# Side-chain changes in a minibinder against a Clostridium BIG2 domain-containing protein

The target is a BIG2 domain-containing protein from Clostridium.

Target sequence: MDISFYSGDSRNLVISVTDENNNAINLNSATIKWVLIDNKDSAILSKEVGNGIKITNPTSGQFTISVLAQDTKNLEGNYKHMARVTTSSGESSIVLTGSINIMKSLI

Starting binder sequence: ELTLEGSAERVGDKLRFSLQLYFEDDDGEDRLYFKSVEVPAADEARSITLSITLPDGTVYTMPVLYPADDN

Modelled complex:
Amino acid sequence: MDISFYSGDSRNLVISVTDENNNAINLNSATIKWVLIDNKDSAILSKEVGNGIKITNPTSGQFTISVLAQDTKNLEGNYKHMARVTTSSGESSIVLTGSINIMKSLI
Amino acid sequence: ELTLEGSAERVGDKLRFSLQLYFEDDDGEDRLYFKSVEVPAADEARSITLSITLPDGTVYTMPVLYPADDN
């Protein structure tokens, strides 16, 4: 799962999560964390509900990660990213894994 | 451009099969859809076909293998 953009771009990652029966996972009162991970497995950028993550449609299992221009303006290269959802019942799982390639912007 | 990616991993005494769908929509937003299924772990190879249905009714389907084909 490869996402590409230029350093200093702003992006919204809109994630929808369903169970095995195509029913949306209810995100009301869920906690969500997202990290951008460098090649040393260090989280270099972290987002969470209330700080960079909004549960945009909780009954549809949808949340949005806001990646700001200032978050990426000094980044270049290939990164991994992950998101974890913990529901109000305490069920916790990784719901997103992938690679983000950030190309260096000269402007 | 649309990408569809399946994966499977062992999580404790279960196998977790996952399917992710990614595309950039017409408004320039990155859209990701995720589904997973857990089944009891077994000694033999497993294949589970997963699908993701978009809001417009379009269905994307992929068989997901455990252990993954690493050739």

All structures and outcomes here are computed predictions, with no experimental check.

## Leu32Ile

Leu32Ile is predicted to be a stronger binder than the starting sequence. On the binder's third strand, both residues form backbone hydrogen bonds with target Val14 and Ser16 and touch Met1 and Ile15. Isoleucine trades target Leu13 for Leu96, and its branched shape may suit a strand beside this hydrophobic patch. This variant becomes the parent sequence, the basis for further changes.

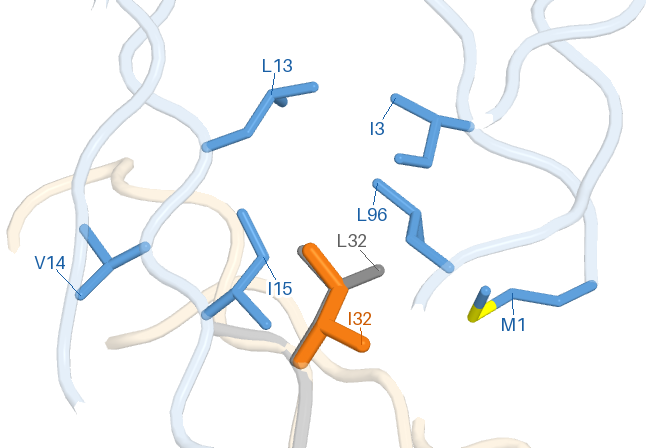
Leu32Ile, with the old side chain gray, the new one orange, and target residues including Met1, Leu13, Ile15 and Leu96 blue. Throughout, dashed lines are the polar contacts of just the one model drawn; the description keeps to bonds found in a majority of the models.

## Thr3Asn + Arg16Gln + Lys35Arg

Carrying Thr3Asn + Arg16Gln + Lys35Arg, the binder is expected to attach less firmly. Position 16, on its second strand, loses a hydrogen bond to the target's Ile94 backbone, and position 3 stops grazing Met1. Binder Arg35 bonds to the target's Glu20 backbone instead of Asn22. No single change can be blamed, and none is kept.

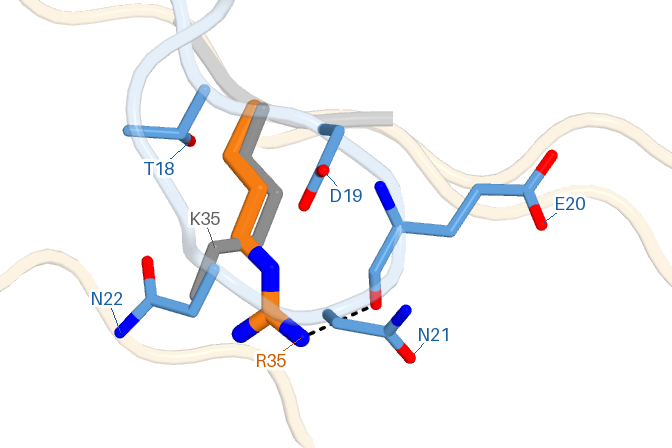
Lys35Arg beside target Asp19, Glu20 and Asn22.

## Glu29Asn

The Glu29Asn variant should, by prediction, bind more avidly than the parent sequence. This third-strand residue stays against target Val14 and gains a hydrogen bond to Asn12, which the shorter, neutral amide may be better placed to make. The change joins the parent sequence.

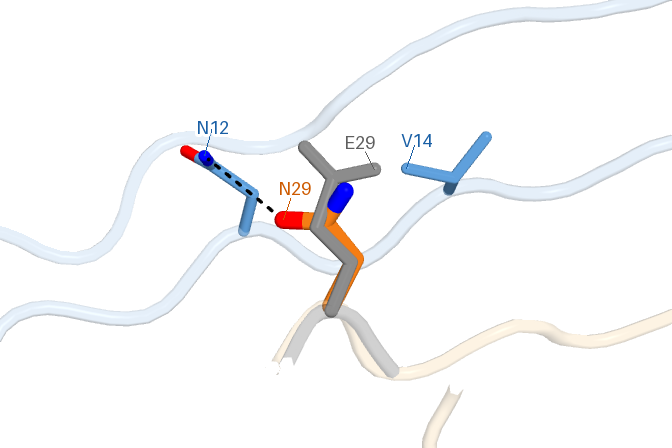
Glu29Asn with target Asn12 and Val14.

## Glu5Leu + Arg16Met + Asp30Tyr

Glu5Leu + Arg16Met + Asp30Tyr is modelled as a weaker binder and is dropped. Binder Leu5 and Met16 cannot make the side-chain hydrogen bonds that held target Met1, Ser93 and Ile94. Binder Tyr30 reaches the target's Ser4 backbone but gives up the salt bridge to Arg11. These polar losses probably outweigh the gains.

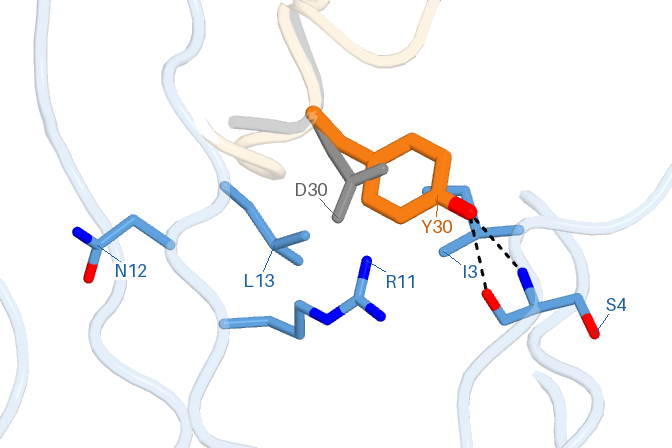
Asp30Tyr near target Ile3, Ser4, Arg11 and Leu13.

## Arg31Phe + Phe34Asn + Lys35Arg

With Arg31Phe + Phe34Asn + Lys35Arg, predicted attachment is less firm, so the parent sequence stands. Position 31 still touches target Val14, and Arg35 again bonds to the target's Glu20 backbone. Binder Asn34 replaces nonpolar contact with target Val95 by a hydrogen bond and loses backbone pairing with Thr18, which may loosen this end of the strand.

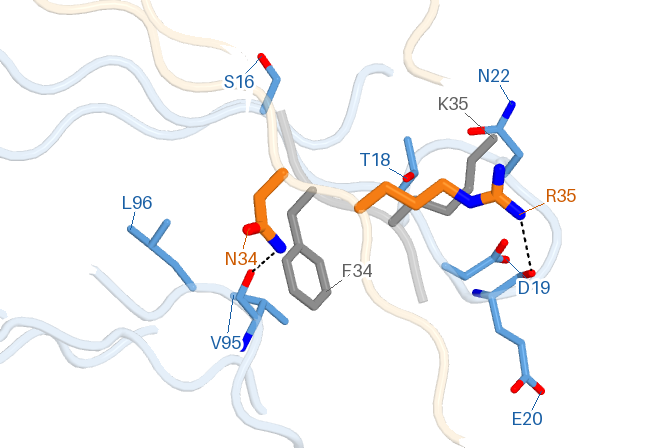
Phe34Asn + Lys35Arg with target Thr18, Glu20, Asn22 and Val95.

## Ser36Ile

Ser36Ile is expected to bind much as the parent sequence does and is not adopted. The third-strand serine only skims the target, whereas isoleucine meets target Val17 and pairs with the Thr18 backbone. Losses elsewhere, including the bond from binder Arg16 to target Ile94, may offset this.

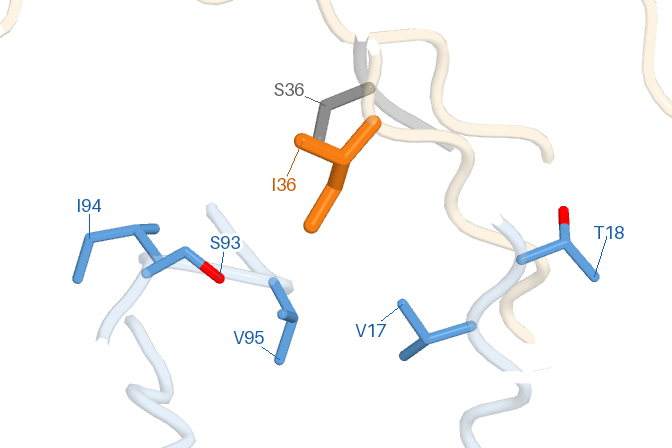
Ser36Ile near target Val17, Thr18 and Val95.

## Ser7Lys

Ser7Lys is computed to be about as effective a binder as the parent sequence, which stays. On the first strand, serine has no lasting target contact, while the longer lysine hydrogen-bonds to target Thr97. A bond from so flexible a side chain may be worth little.

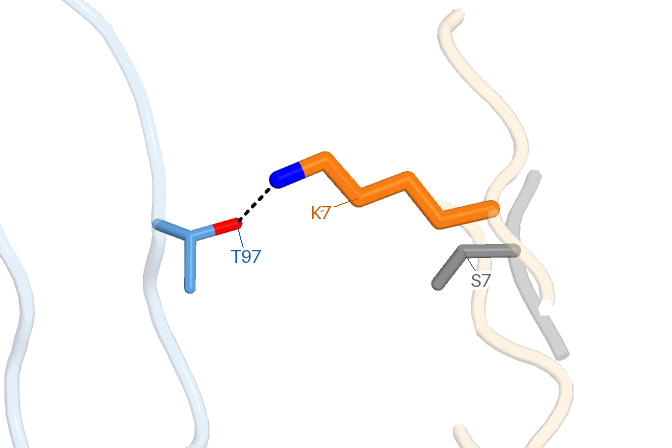
Ser7Lys and target Thr97.

## Tyr33Gly

Carrying Tyr33Gly, the binder is predicted to attach far less firmly. Tyrosine lies against target Ser16, which glycine hardly reaches. Glycine also favors strands poorly, so it may destabilize the middle of the segment that pairs with the target. Tyrosine is retained.

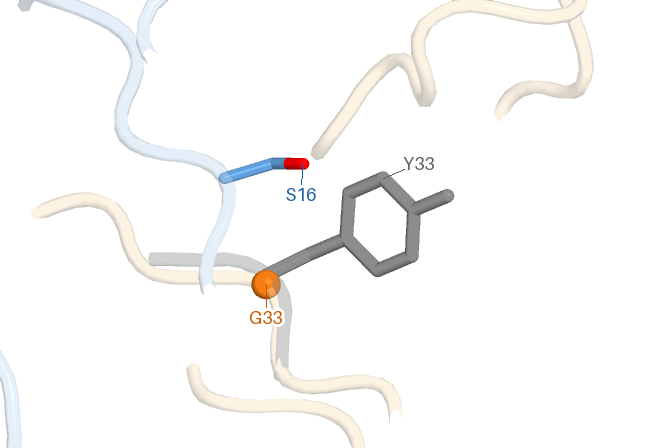
Tyr33Gly beside target Ser16.

## Asp30Glu + Ile32Asp + Val37Leu

The Asp30Glu + Ile32Asp + Val37Leu variant is expected to bind less avidly and is set aside. Binder Glu30 keeps its charge but loses the salt bridge to target Arg11. Binder Asp32 puts a carboxylate among hydrophobic target Met1, Ile15 and Leu96. Either could be costly, while position 37 simply keeps its contact with target Glu20.

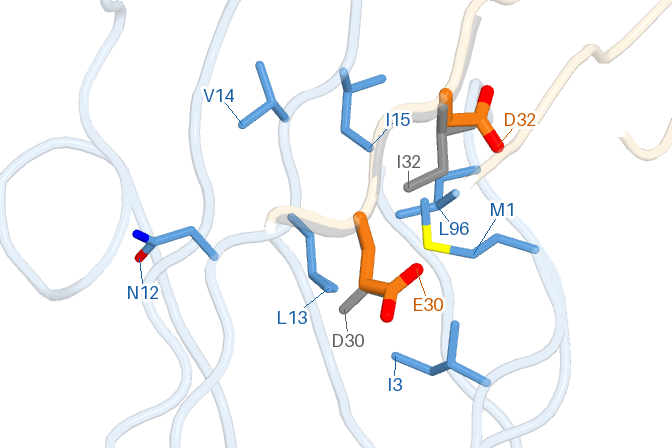
Asp30Glu + Ile32Asp among target Met1, Ile3, Leu13, Ile15 and Leu96.

## Glu5Asp + Gly28Ser + Phe34Asn

Glu5Asp + Gly28Ser + Phe34Asn is a far weaker binder in prediction and is discarded. The local contacts do not explain this: Asp5 still bonds to target Met1, Ser28 adds backbone pairing with target Asn12, and Asn34 keeps its pairing and bonds to target Val95. Losses elsewhere, such as the bond from binder Arg16 to target Ile94, may contribute.

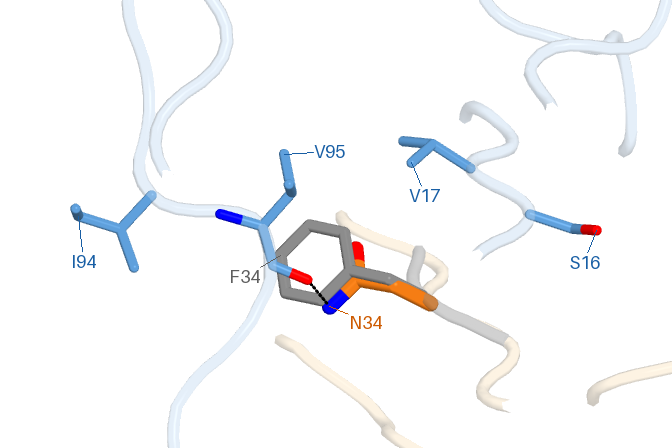
Phe34Asn with target Ser16, Val17, Ile94 and Val95.

## Lys35Arg

With Lys35Arg alone, modelled attachment is about equally firm, and lysine stays. Arginine exchanges a hydrogen bond to target Asn22 for one to the Glu20 backbone. This suggests that the two earlier variants containing it suffered from their other changes.

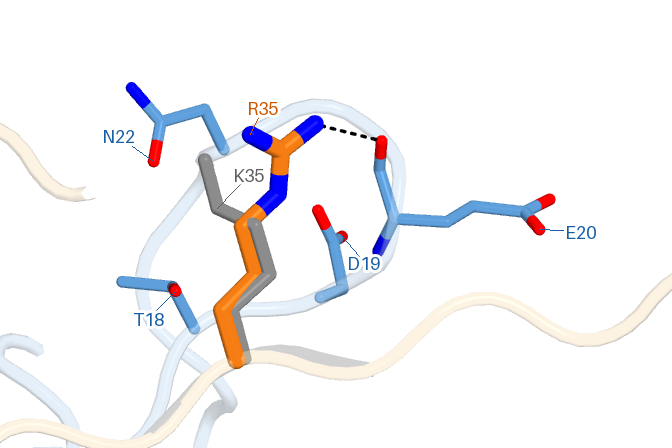
Lys35Arg alongside target Thr18, Asp19, Glu20 and Asn22.

## Glu5Ala

Glu5Ala is predicted to bind about as the parent sequence does and is not kept. Alanine loses the hydrogen bond to the target's Met1 backbone and only brushes that residue, so this first-strand bond appears dispensable.

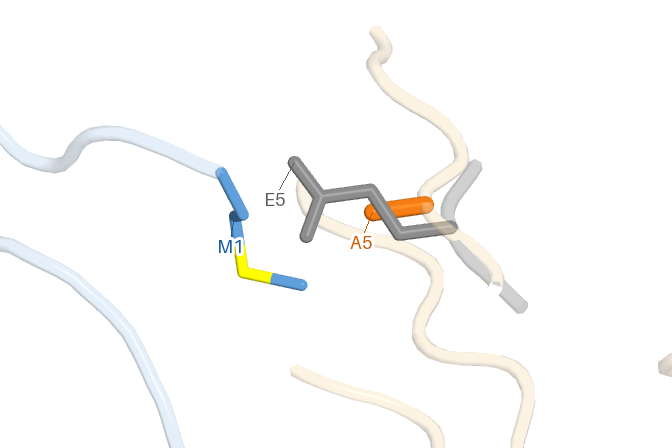
Glu5Ala and target Met1.

## Ile32Phe

Ile32Phe is modelled as a similarly effective binder, so isoleucine remains. The ring keeps the contacts with target Met1, Ile15 and Leu96 and adds Ile3 and Leu13. The patch seems to accept a larger hydrophobic group without rewarding it.

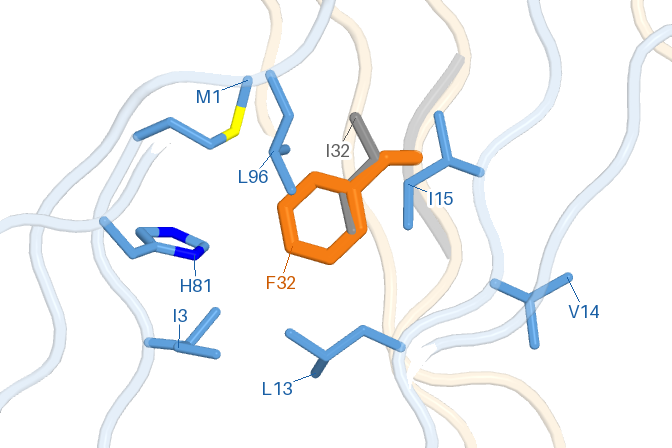
Ile32Phe among target Met1, Ile3, Leu13, Ile15 and Leu96.

## Tyr33Asp

Carrying Tyr33Asp, the binder is expected to hold less firmly, and the change is dropped. Like glycine, aspartate loses most of the contact with target Ser16 and is a poor strand former. Tyrosine's bulk, its strand preference or both may matter.

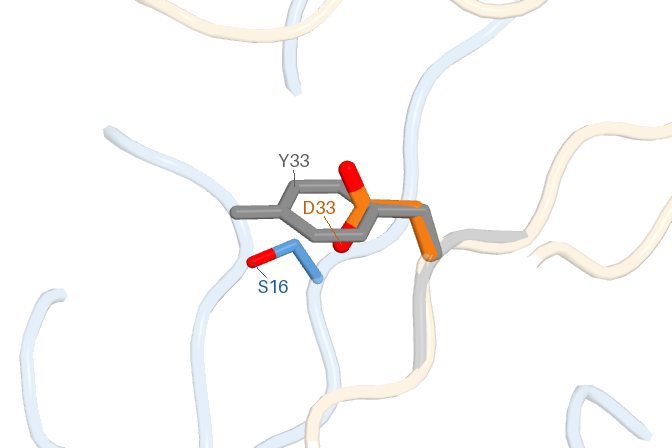
Tyr33Asp beside target Ser16.

## Arg31Gln

Arg31Gln should, by prediction, bind about as well as the parent sequence, which is retained. Both third-strand residues rest against target Val14, suggesting that this contact needs no positive charge.

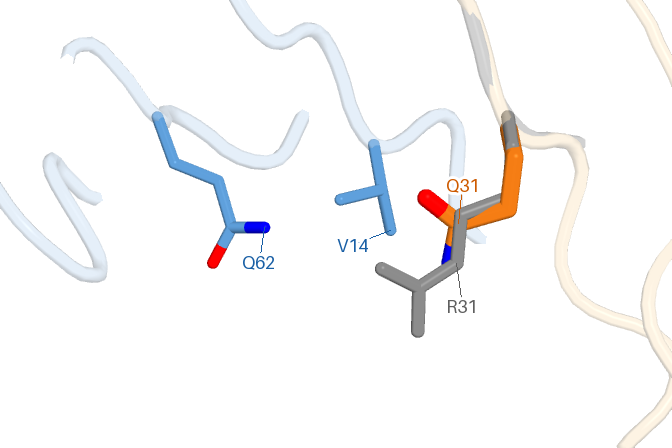
Arg31Gln with target Val14 and Gln62.

## Gly28Glu

Gly28Glu is computed to be a weaker binder and is not adopted. Glycine only grazes target Arg11, while glutamate gains backbone pairing with Asn12. However, binder Gln20 and Asp30 lose contact with target Met1 and Ile3, respectively. Glycine may permit a favorable backbone shape early in the third strand, which also fits the variant containing Gly28Ser.

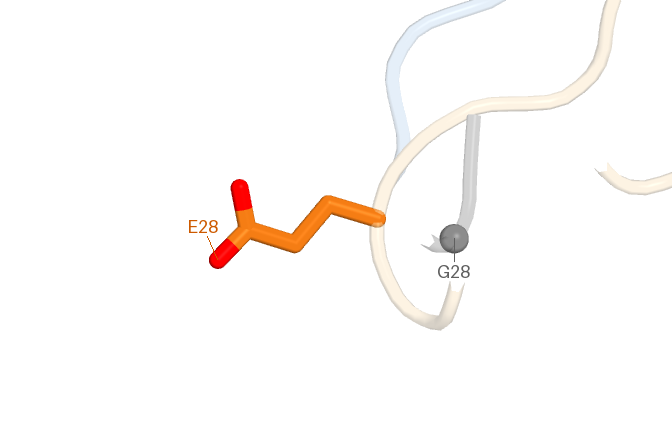
Gly28Glu, with no target residue near enough to be drawn.

## Arg16Lys + Phe34Thr + Thr53Ile

With Arg16Lys + Phe34Thr + Thr53Ile, the binder is predicted to attach more firmly. Its Lys16 keeps the bond to target Ile94, though not Ser93, and its fourth-strand Ile53 touches target Asn22 where threonine hydrogen-bonded. Binder Thr34 keeps its backbone pairing and contact with target Val95, adding contact with Val17 and a bond to the Val95 backbone.

Asparagine makes that bond too, so any advantage of threonine may lie in its branched, strand-favoring shape. No change is isolated here, and all three enter the parent sequence.

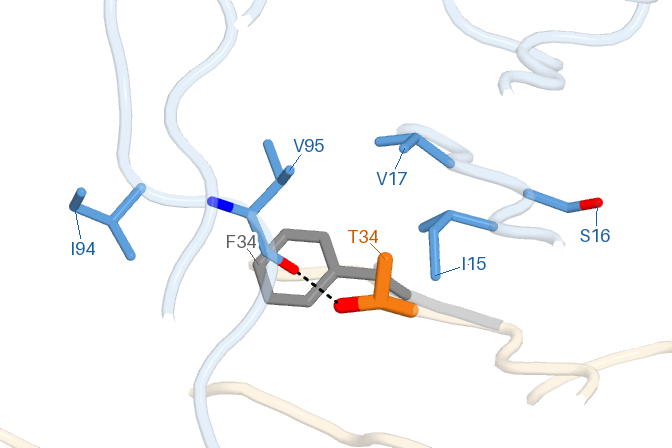
Phe34Thr with target Ser16, Val17 and Val95.

## Thr3Glu

Thr3Glu is expected to bind much like the parent sequence and is left out. On the first strand, contact with target Met1 gives way to a hydrogen bond to the Asp2 backbone, apparently an even trade.

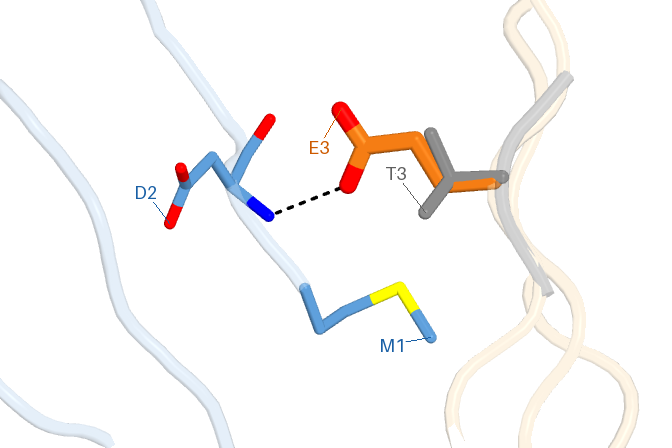
Thr3Glu near target Met1 and Asp2.

## The final design

The best design carries Arg16Lys + Glu29Asn + Leu32Ile + Phe34Thr + Thr53Ile. It is predicted to bind far better than the starting sequence, and its interface is modelled with confidence.

Final binder sequence: ELTLEGSAERVGDKLKFSLQLYFEDDDGNDRIYTKSVEVPAADEARSITLSIILPDGTVYTMPVLYPADDN

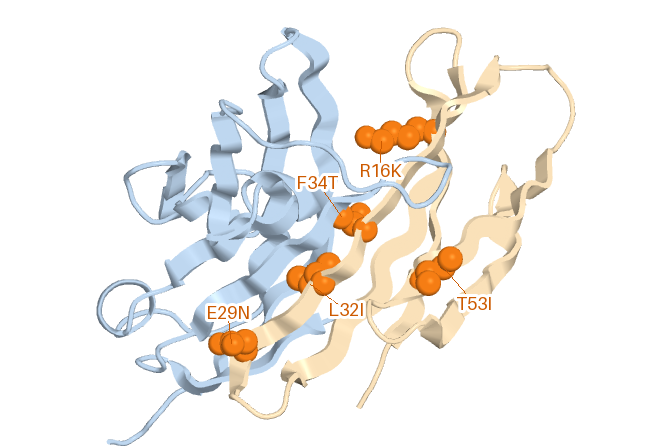
The final complex, with the target pale blue, the binder pale orange, and side chains that differ from the start as orange spheres.

## What this target wants from a binder

The predictions favor a binder strand whose positions 30, 32 and 34 pair with the backbone of target Asn12, Val14, Ser16 and Thr18. Along it, they favor Asn29 for bonding to target Asn12, Asp30 for the salt bridge to target Arg11, and isoleucine or phenylalanine at 32 for the hydrophobic patch. Binder Gly28 and Tyr33 are best preserved.

The predictions also favor Thr34 beside target Val17 and Val95, Ile53 beside target Asn22, and lysine or arginine at 16 reaching the target's Ile94 backbone. These preferences, like that for Asp30, rest on combined changes.

Binder positions 3, 5, 7, 31, 35 and 36 tolerate the single changes tried, and extra contacts alone do not ensure better predicted binding. The predictions disfavor glycine or aspartate at 33 and glutamate at 28, and, less certainly, a carboxylate at 32, asparagine at 34 and an uncharged residue at 16.